# Designing a minibinder against a MarR family regulator

The target is a MarR family winged helix-turn-helix transcriptional regulator from Streptomycetaceae.

Target sequence: MTGEDLLRLLVRTQIHLWEAADSALRDTHDLPLARYLPMRVIEQVPDCRIQDIAEQLAITNSGASQAVDKIERSGHAQRRPNPTDRRSSVVELTASGRELLDAAAKTLDQEMRRNLKVLPETARRQMADSLEALLAPLPD

Starting minibinder: VSTAYILSLLDERDRARYIRQLIVMLLGKDPDEEEVDDEDKEELYAAVGPEARPYFEKFWRDLAAR

Structure prediction before any mutation:
């Protein structure tokens, strides 16, 4: 298997799994995966700011800000002013946002388990270890 | 590995799917539901590199034709 073949397989796998996750969340919760992912970051990062979302998801600050705008308009998050730095805001989930995130996380987990069932547990563990190794910085 | 190189490895169907995902991740917009204007496109092209531009231009044409 060539390096080109490996890249093609990785990209095609990502395309498939992303679509499966997105479809499951849209069908069950009317929630695109692109909104779910920032909500997860907001929940996980204390005093979460737009730049934290952008960094964690490897998206632009503009993209993170637009995602937060959409989450806020749906009532699932709110920006709070930072009194000591008017150029930044803290983003937090509302109560309904936390409830949606928790329900959506279960749906996402179920869908990913369904898609990975073609692999025995040992193969799934080996794949995770291999992907983590590939993400490590290359030695100088 | 450039975005253009990755796109060159994909068939037409997978290329469109991958481009859609890149637009969503990089711009925070769903191209099926929202207008992606010229300023958005230039931000996108800056992020993915100029060699990928022809693939995205085809995506916009195909989207407009639906």
């Amino acid at each position: 298997m060539t390096g080109e073949d490996l890249l093609r397989l990785l990209v095609r796998t990502q395309i498939h799994l992303w679509e499966a996750a997105d479809s499951a969340l849209r069908d069950t919760h009317d929630l695109p995966l692109a909104r779910y992912l920032p909500m997860r970051v907001i929940e996980q990062v204390p005093d979460c700011r737009i730049q934290d979302i952008a960094e964690q998801l490897a998206i632009t600050n503009s993209g993170a800000s637009q995602a937060v705008d959409k989450i806020e308009r749906s009532g699932h998050a709110q920006r709070r002013p930072n009194p000591t730095d008017r150029r930044s805001s803290v983003v937090e989930l509302t109560a309904s946002g936390r409830e949606l995130l928790d329900a959506a996380a279960k749906t996402l987990d179920q869908e990913m388990r369904r898609n990975l069932k073609v692999l025995p547990e040992t193969a799934r563990r080996q794949m995770a270890d291999s992907l983590e190794a590939l993400l490590a910085p290359l030695p100088d | 590995v450039s975005t253009a190189y990755i796109l060159s490895l994909l068939d037409e169907r997978d290329r469109a799917r991958y481009i859609r995902q890149l637009i969503v991740m990089l711009l925070g917009k769903d191209p099926d539901e929202e207008e992606v204007d010229d300023e958005d496109k230039e931000e996108l092209y800056a992020a993915v590199g100029p060699e990928a531009r022809p693939y995205f231009e085809k995506f916009w044409r195909d989207l407009a034709a639906r």

Every structure and outcome here comes from a prediction model, and no binding has been measured.

## Helix 2 and the N-terminal segment

Step 1 makes V24I/P50E, and the result scores far above the starting design. In the binder's second helix, Val24 rests against the target's Ala34, whereas the longer Ile24 lies on the target's Trp18, whose broad ring suits a branched hydrocarbon. Binder position 50, in helix 4, has no lasting target contact as either proline or glutamate. Isoleucine is thus the likelier contributor, though the pair is never separated. This design becomes the incumbent, the best so far and the base for further edits.

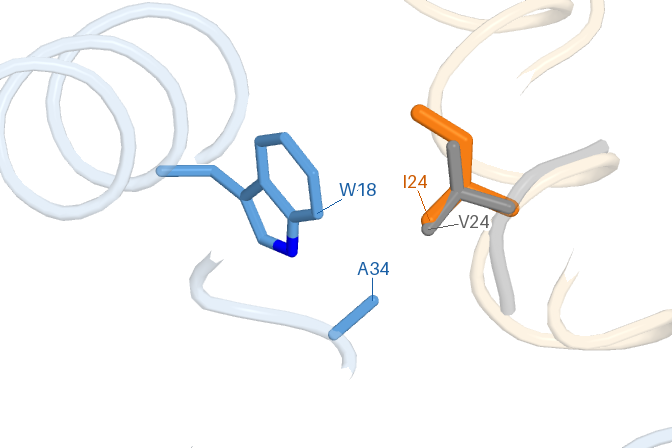
V24I beside the target's Trp18 and Ala34, with the old side chain in gray, the new one in orange and target residues in blue. Only one of the repeated predictions is pictured each time, with dashes for its possible hydrogen bonds; the text counts only contacts that most of the models share.

Step 2, L9R/M25V, is predicted to destabilize the complex severely. In the incumbent, helix 1's Leu9 lies against the target's Glu4 and Leu7 and hydrogen bonds through its backbone to Arg8, while the binder's Met25 touches the target's Ile59. The model cannot place the variant reliably. A positive charge near the target's Arg8 could be responsible, as could valine's shorter reach.

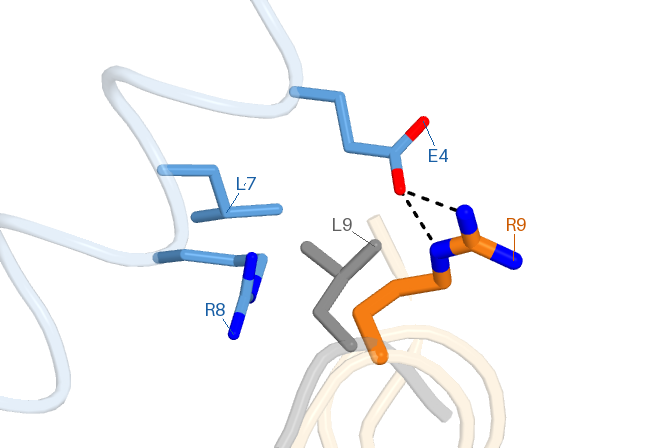
L9R with the target's Glu4, Leu7 and Arg8.

With L10F/K29N, step 3 lands far below the incumbent. Both binder positions sit in loops, and both gain contacts. Phe10 spreads from the target's Val11 onto Arg8 and Arg12, and Asn29 hydrogen bonds to the target's Gln66 and Lys70, which Lys29 only grazes. However, the binder's Ile24 comes off the target's Trp18, so the local gains may cost packing elsewhere.

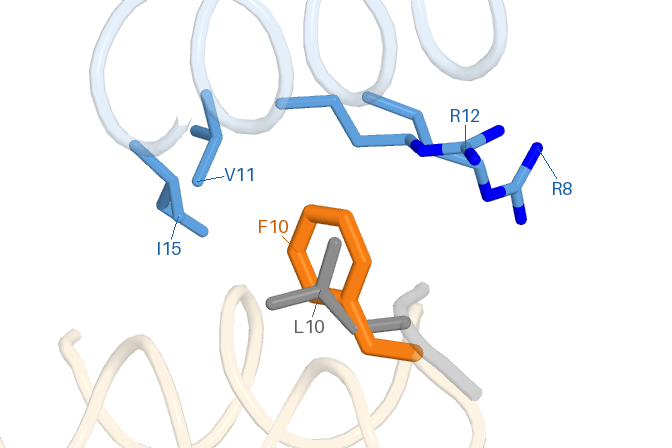
L10F with the target's Arg8, Val11, Arg12 and Ile15.

## The turn out of helix 2

Step 4 tries V1I/G28T, which is expected to reduce affinity sharply. The binder's first residue touches the target's Leu7 either way. Just past helix 2, Thr28 keeps glycine's backbone hydrogen bond to the target's Lys70, packs against Gly63 and Ala67, and bonds to the Gly63 backbone. The only visible loss is the packing of the binder's Tyr5 on the target's Glu4, so the contacts leave the size of the drop unexplained.

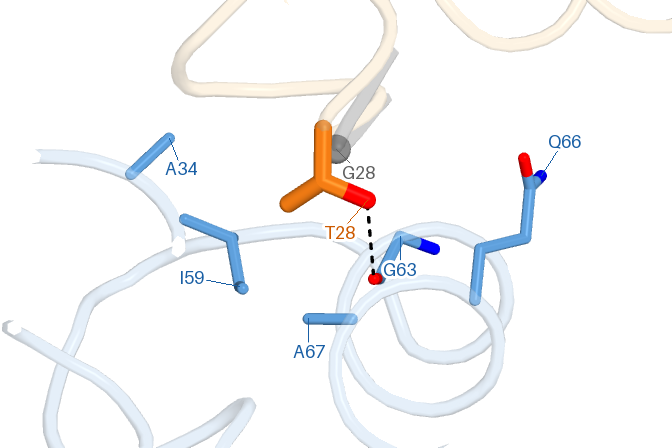
G28T with the target's Ala34, Ile59, Gly63, Gln66 and Ala67.

L27Q/D30E, in step 5, also scores far below the incumbent. The binder's Leu27 merely brushes the target's Ser62, Gly63 and Gln66, while its Asp30 forms a salt bridge with the target's Arg26. No dependable binding mode emerges for the variant. Glutamate preserves the charge, so its extra length or the loss of a greasy side chain at 27 may be at fault.

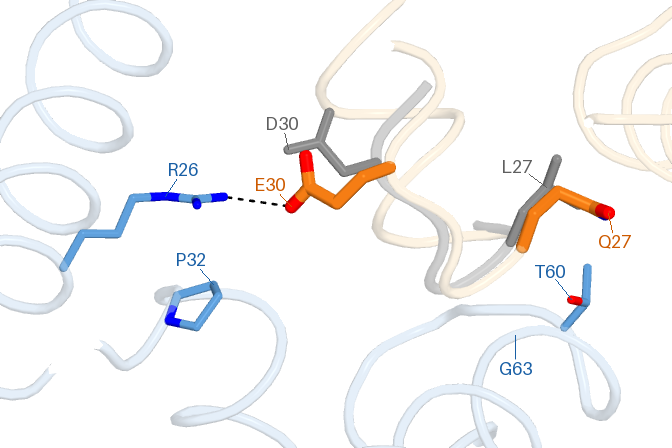
L27Q/D30E with the target's Arg26, Pro32, Thr60 and Gly63.

## Along the target's first helix

Step 6 introduces L10V/Q21E and is predicted to destabilize the complex greatly. The incumbent's Leu10 covers the target's Val11, and its Gln21, midway along helix 2, packs on the target's Ile15 and Trp18 and hydrogen bonds to the Ile15 backbone. The variant's position on the target is uncertain. Glutamate cannot donate a hydrogen bond as glutamine does and would bring a charge near the target's Glu19, though the smaller valine may matter too.

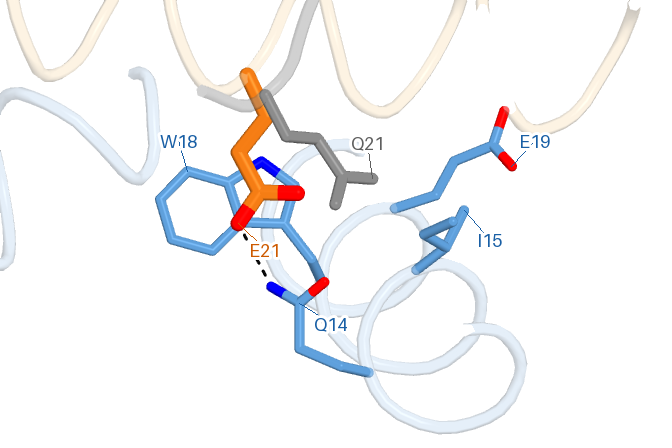
Q21E with the target's Gln14, Ile15, Trp18 and Glu19.

In step 7, Y18F/Q21M is expected to reduce affinity by a wide margin. The binder's Phe18 lies on the target's Val11 and Ile15 just as tyrosine does. Met21 packs against the target's Gln14 and Trp18 but gives up both the packing and the hydrogen bond at Ile15. This suggests that position 21 needs its amide as well as its bulk, although Tyr18's hydroxyl disappears in the same step.

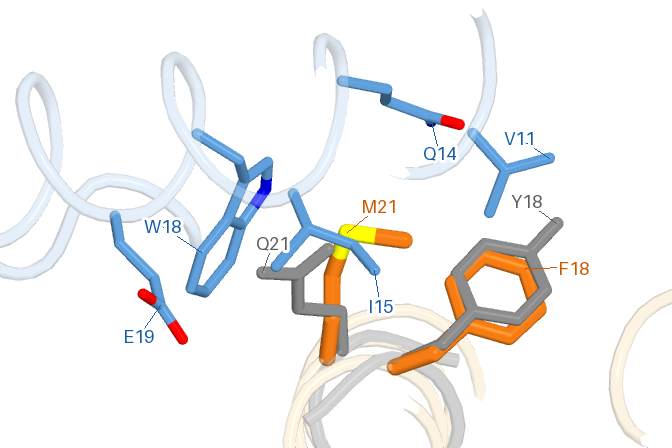
Q21M/Y18F with the target's Val11, Gln14, Ile15, Trp18 and Glu19.

The step 8 pair, Y5W/R17L, scores below the incumbent. In helix 1, Trp5 keeps the target's Leu7 but loses tyrosine's hydrogen bond and packing at Glu4. In helix 2, Leu17 touches the target's Ile15 and Glu19 but cannot replace arginine's salt bridge to Glu19. Both edits remove a partner from an acidic target residue, and a new hydrogen bond from the binder's Asp14 to the target's His16 apparently does not compensate.

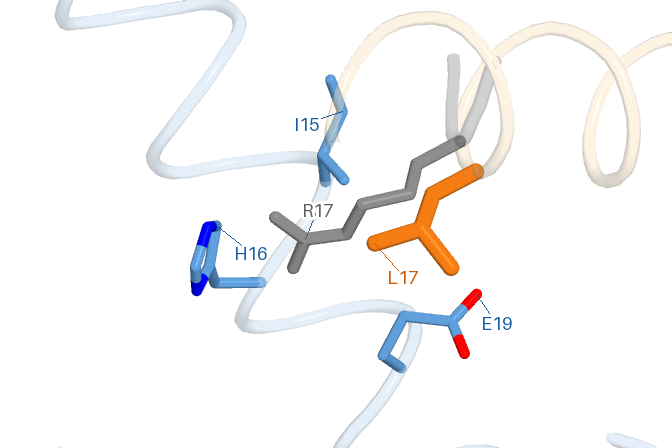
R17L with the target's Ile15, His16 and Glu19.

Step 9 combines Q21S/E34K, with a large predicted destabilization of the complex. The model finds no trustworthy placement, so only the old contacts offer clues. Serine is probably too short to reproduce Gln21's hold on the target's Ile15 and Trp18. The binder's loop residue Glu34 forms a salt bridge with the target's Lys70, and lysine would set like charges there.

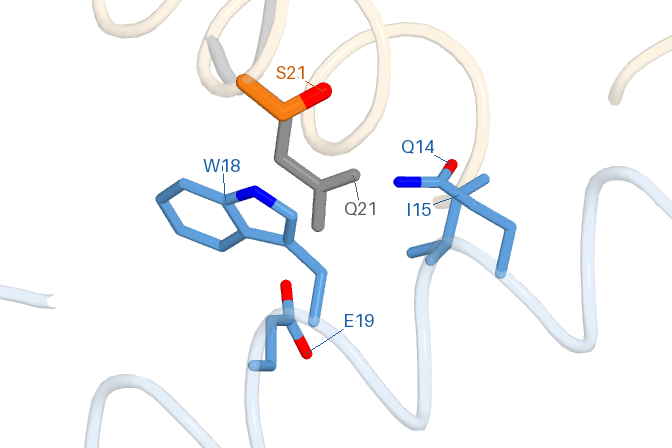
Q21S, laid onto the earlier design's pose, with the target's Gln14, Ile15, Trp18 and Glu19.

## Around the target's Thr60 loop

Step 10 makes K29Q/D37S/E43T and is expected to reduce affinity. Binder position 29 still only skims the target, and position 37 has no regular contact before or after. In helix 3, Glu43 hydrogen bonds to the target's Thr60 and Ser62, while Thr43 makes no steady contact. The binder's Gln21 also stops packing on the target's Ile15. These losses may contribute, but none is isolated.

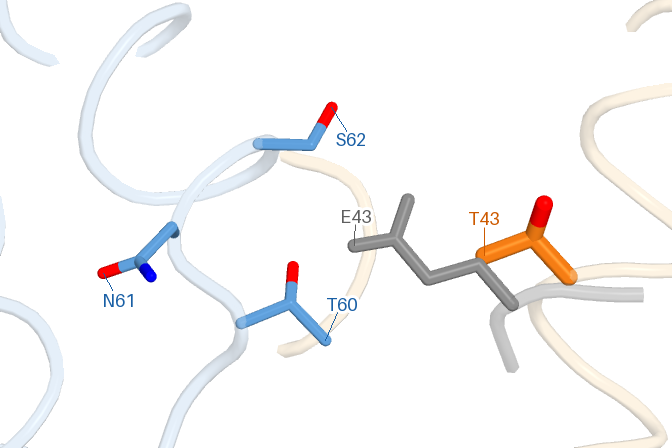
E43T with the target's Thr60, Asn61 and Ser62.

Step 11 brings D14W/L26Q/E43K, which is predicted to stabilize the complex. Early in helix 2, Trp14 trades aspartate's salt bridge with the target's Arg12 for packing on Arg12 and Ile15. Near the helix's other end, Gln26 keeps leucine's backbone hydrogen bond to the target's Thr60, adds bonds to the backbones of Ala58, Thr60 and Gly63, and packs on Ile59. An amide suits a loop with exposed backbone groups.

The binder's Lys43 hardly reaches the target, and Gln21 again leaves the target's Ile15. Such losses are evidently affordable here, so they may not explain step 10 either. Trp14 and Gln26 are the plausible sources of the gain, and all three edits enter the incumbent.

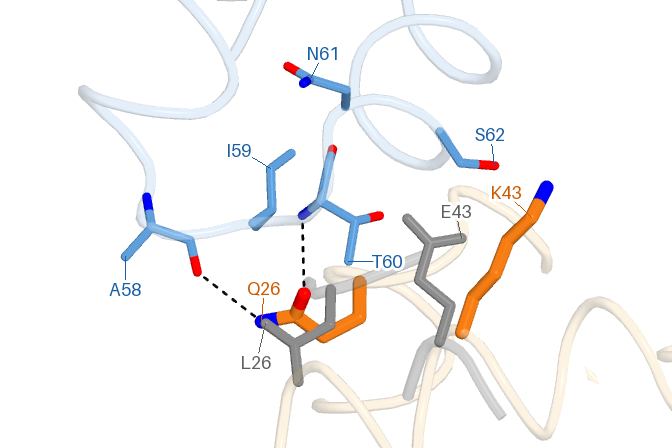
L26Q/E43K with the target's Ala58, Ile59, Thr60, Asn61 and Ser62.

## Helix 2 and its flanking segments

Q21V/K29R, step 12, falls far below the new incumbent. The binder's Gln21 now hydrogen bonds to the target's Gln14, and valine forfeits that bond while staying on Trp18. Arg29 is as peripheral as lysine, and the binder's Gln26 loses its backbone link to the target's Gly63. The result again points to the amide at 21, though valine's poor fit to helices could add to the cost.

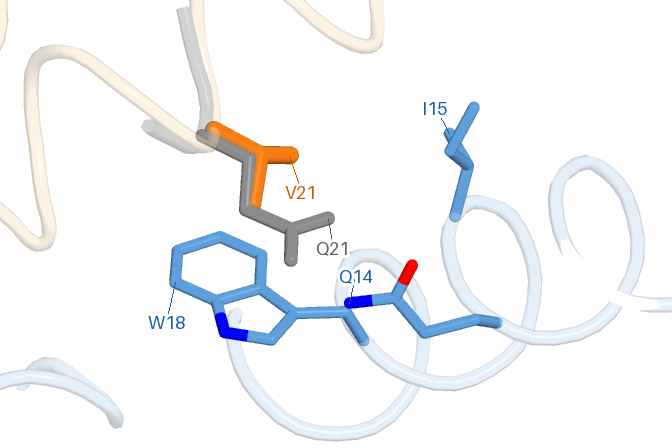
Q21V with the target's Gln14, Ile15 and Trp18.

Step 13, W14E/G28Y, is predicted to destabilize the complex. The binder's Glu14 forms salt bridges with the target's Arg8 and Arg12 but abandons Ile15. Tyr28 spreads over the target's Ala34, Arg35, Gln66, Ala67 and Lys70 and hydrogen bonds to Arg35. Yet the backbone bond from position 28 to Lys70 goes, as do the Gly63 link and the binder's Asp30 salt bridge with the target's Arg26. The large ring may be displacing the binder's loop.

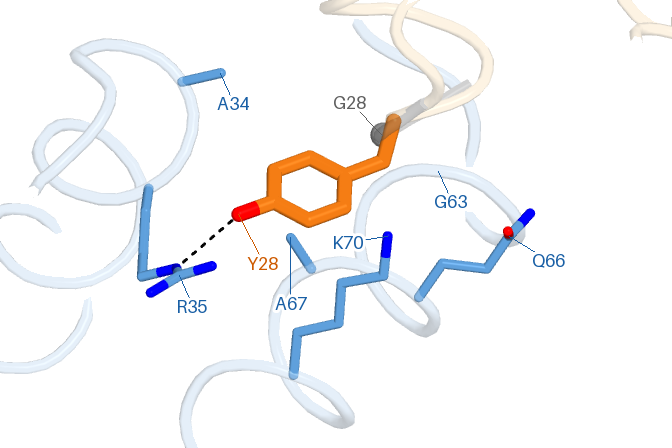
G28Y with the target's Ala34, Arg35, Gly63, Gln66, Ala67 and Lys70.

For step 14, I6V/L9Q/L10A, the expected reduction in affinity is large. The incumbent's Ile6 and Leu10 share the target's Val11, and its Leu9 covers Leu7. Shrinking two of these side chains and making the third polar probably strips this hydrophobic patch of its cover, but the variant cannot be placed well enough to confirm it.

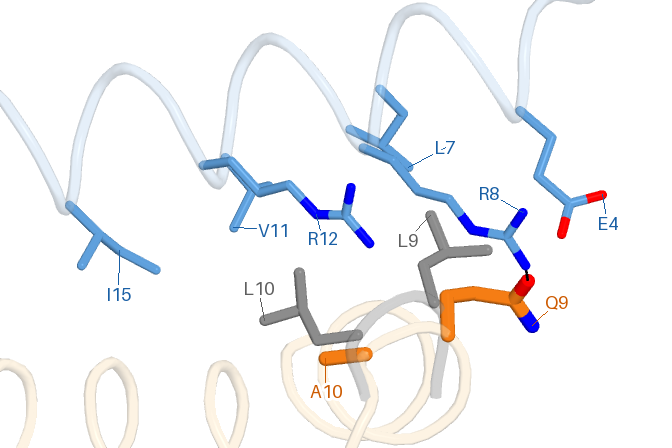
L9Q/L10A with the target's Glu4, Leu7, Arg8, Val11, Arg12 and Ile15.

Step 15 tries L27M/G28A and is expected to enhance affinity. The binder's Met27 touches the target as lightly as leucine does. Ala28 retains the backbone hydrogen bond to the target's Lys70 and adds packing on Gln66 and Ala67. The binder's Arg17 also settles against the target's Glu19, although the Gly63 link is lost, which suggests that link is dispensable. A methyl may fit where threonine and tyrosine are awkward, but methionine could share the credit. Both edits are kept.

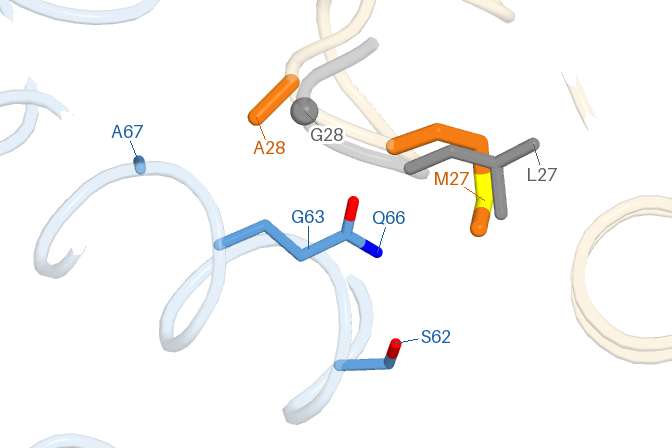
G28A/L27M with the target's Ser62, Gly63, Gln66 and Ala67.

In step 16, W14Y/D30S scores far below the incumbent. The binder's Tyr14 preserves packing on the target's Arg12 and Ile15 and adds a hydrogen bond to His16. Ser30, however, loses the salt bridge to the target's Arg26, and the binder's Tyr5 no longer hydrogen bonds to the target's Glu4. With position 14 still well engaged, the missing charge at 30 is the stronger suspect.

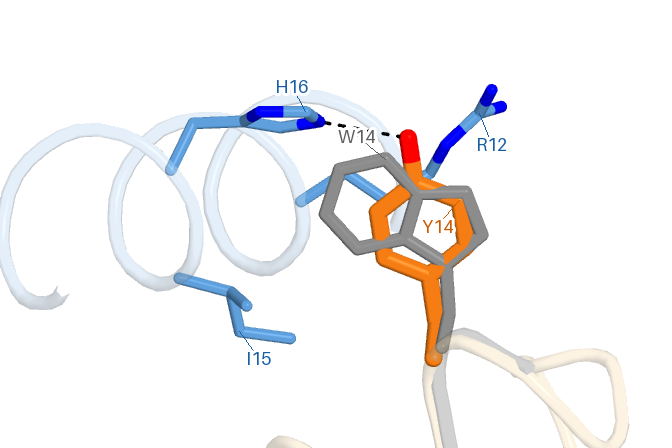
W14Y with the target's Arg12, Ile15 and His16.

Step 17, V1M/K29P, is predicted to destabilize the complex. The binder's Met1 packs on the target's Leu7, which valine by now only brushes. Pro29 makes no lasting contact, and neighboring Ala28 loses its backbone hydrogen bond to the target's Lys70. Proline's rigid ring may be reshaping the loop.

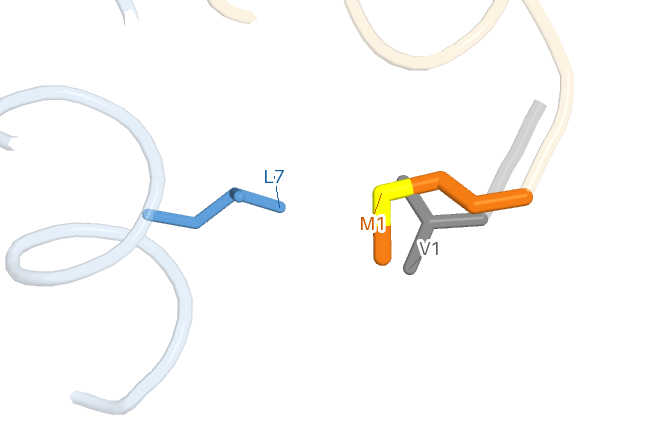
V1M with the target's Leu7.

## The whole interface

The best design is the one from step 15, carrying D14W/V24I/L26Q/L27M/G28A/E43K/P50E. It scores far above the start, and its interface is predicted with confidence.

Final minibinder: VSTAYILSLLDERWRARYIRQLIIMQMAKDPDEEEVDDEDKEKLYAAVGEEARPYFEKFWRDLAAR

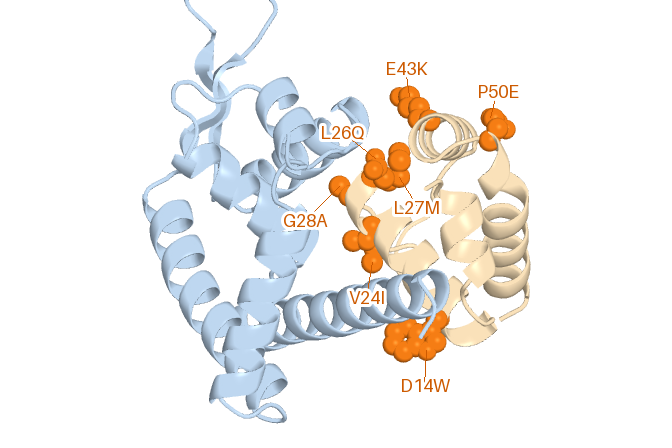
The final complex, with the target in pale blue, the binder in pale orange and side chains that differ from the start as orange spheres.

Because edits always come in groups, preferences at single positions remain inferences. The predictions favor hydrophobic cover along the target's first helix: the binder's Ile6, Leu9 and Leu10 over Leu7 and Val11, its Trp14 and Tyr18 over Ile15, and its Ile24 and Met25 over Trp18. They favor glutamine at binder position 21, where every replacement belongs to a much poorer design, and at 26, facing the backbone of the target's Thr60 loop. Alanine appears to suit position 28, against the target's Gln66 and Ala67.

Around this core, the predictions favor keeping the binder's Tyr5, Arg17, Asp30 and Glu34 paired with the target's Glu4, Glu19, Arg26 and Lys70, respectively. They argue against polar residues at binder position 9, side chains larger than alanine at 28 and replacements for Lys29, however light its contact. Extra contacts alone are a poor guide, since several variants that add them lose an existing interaction and score lower.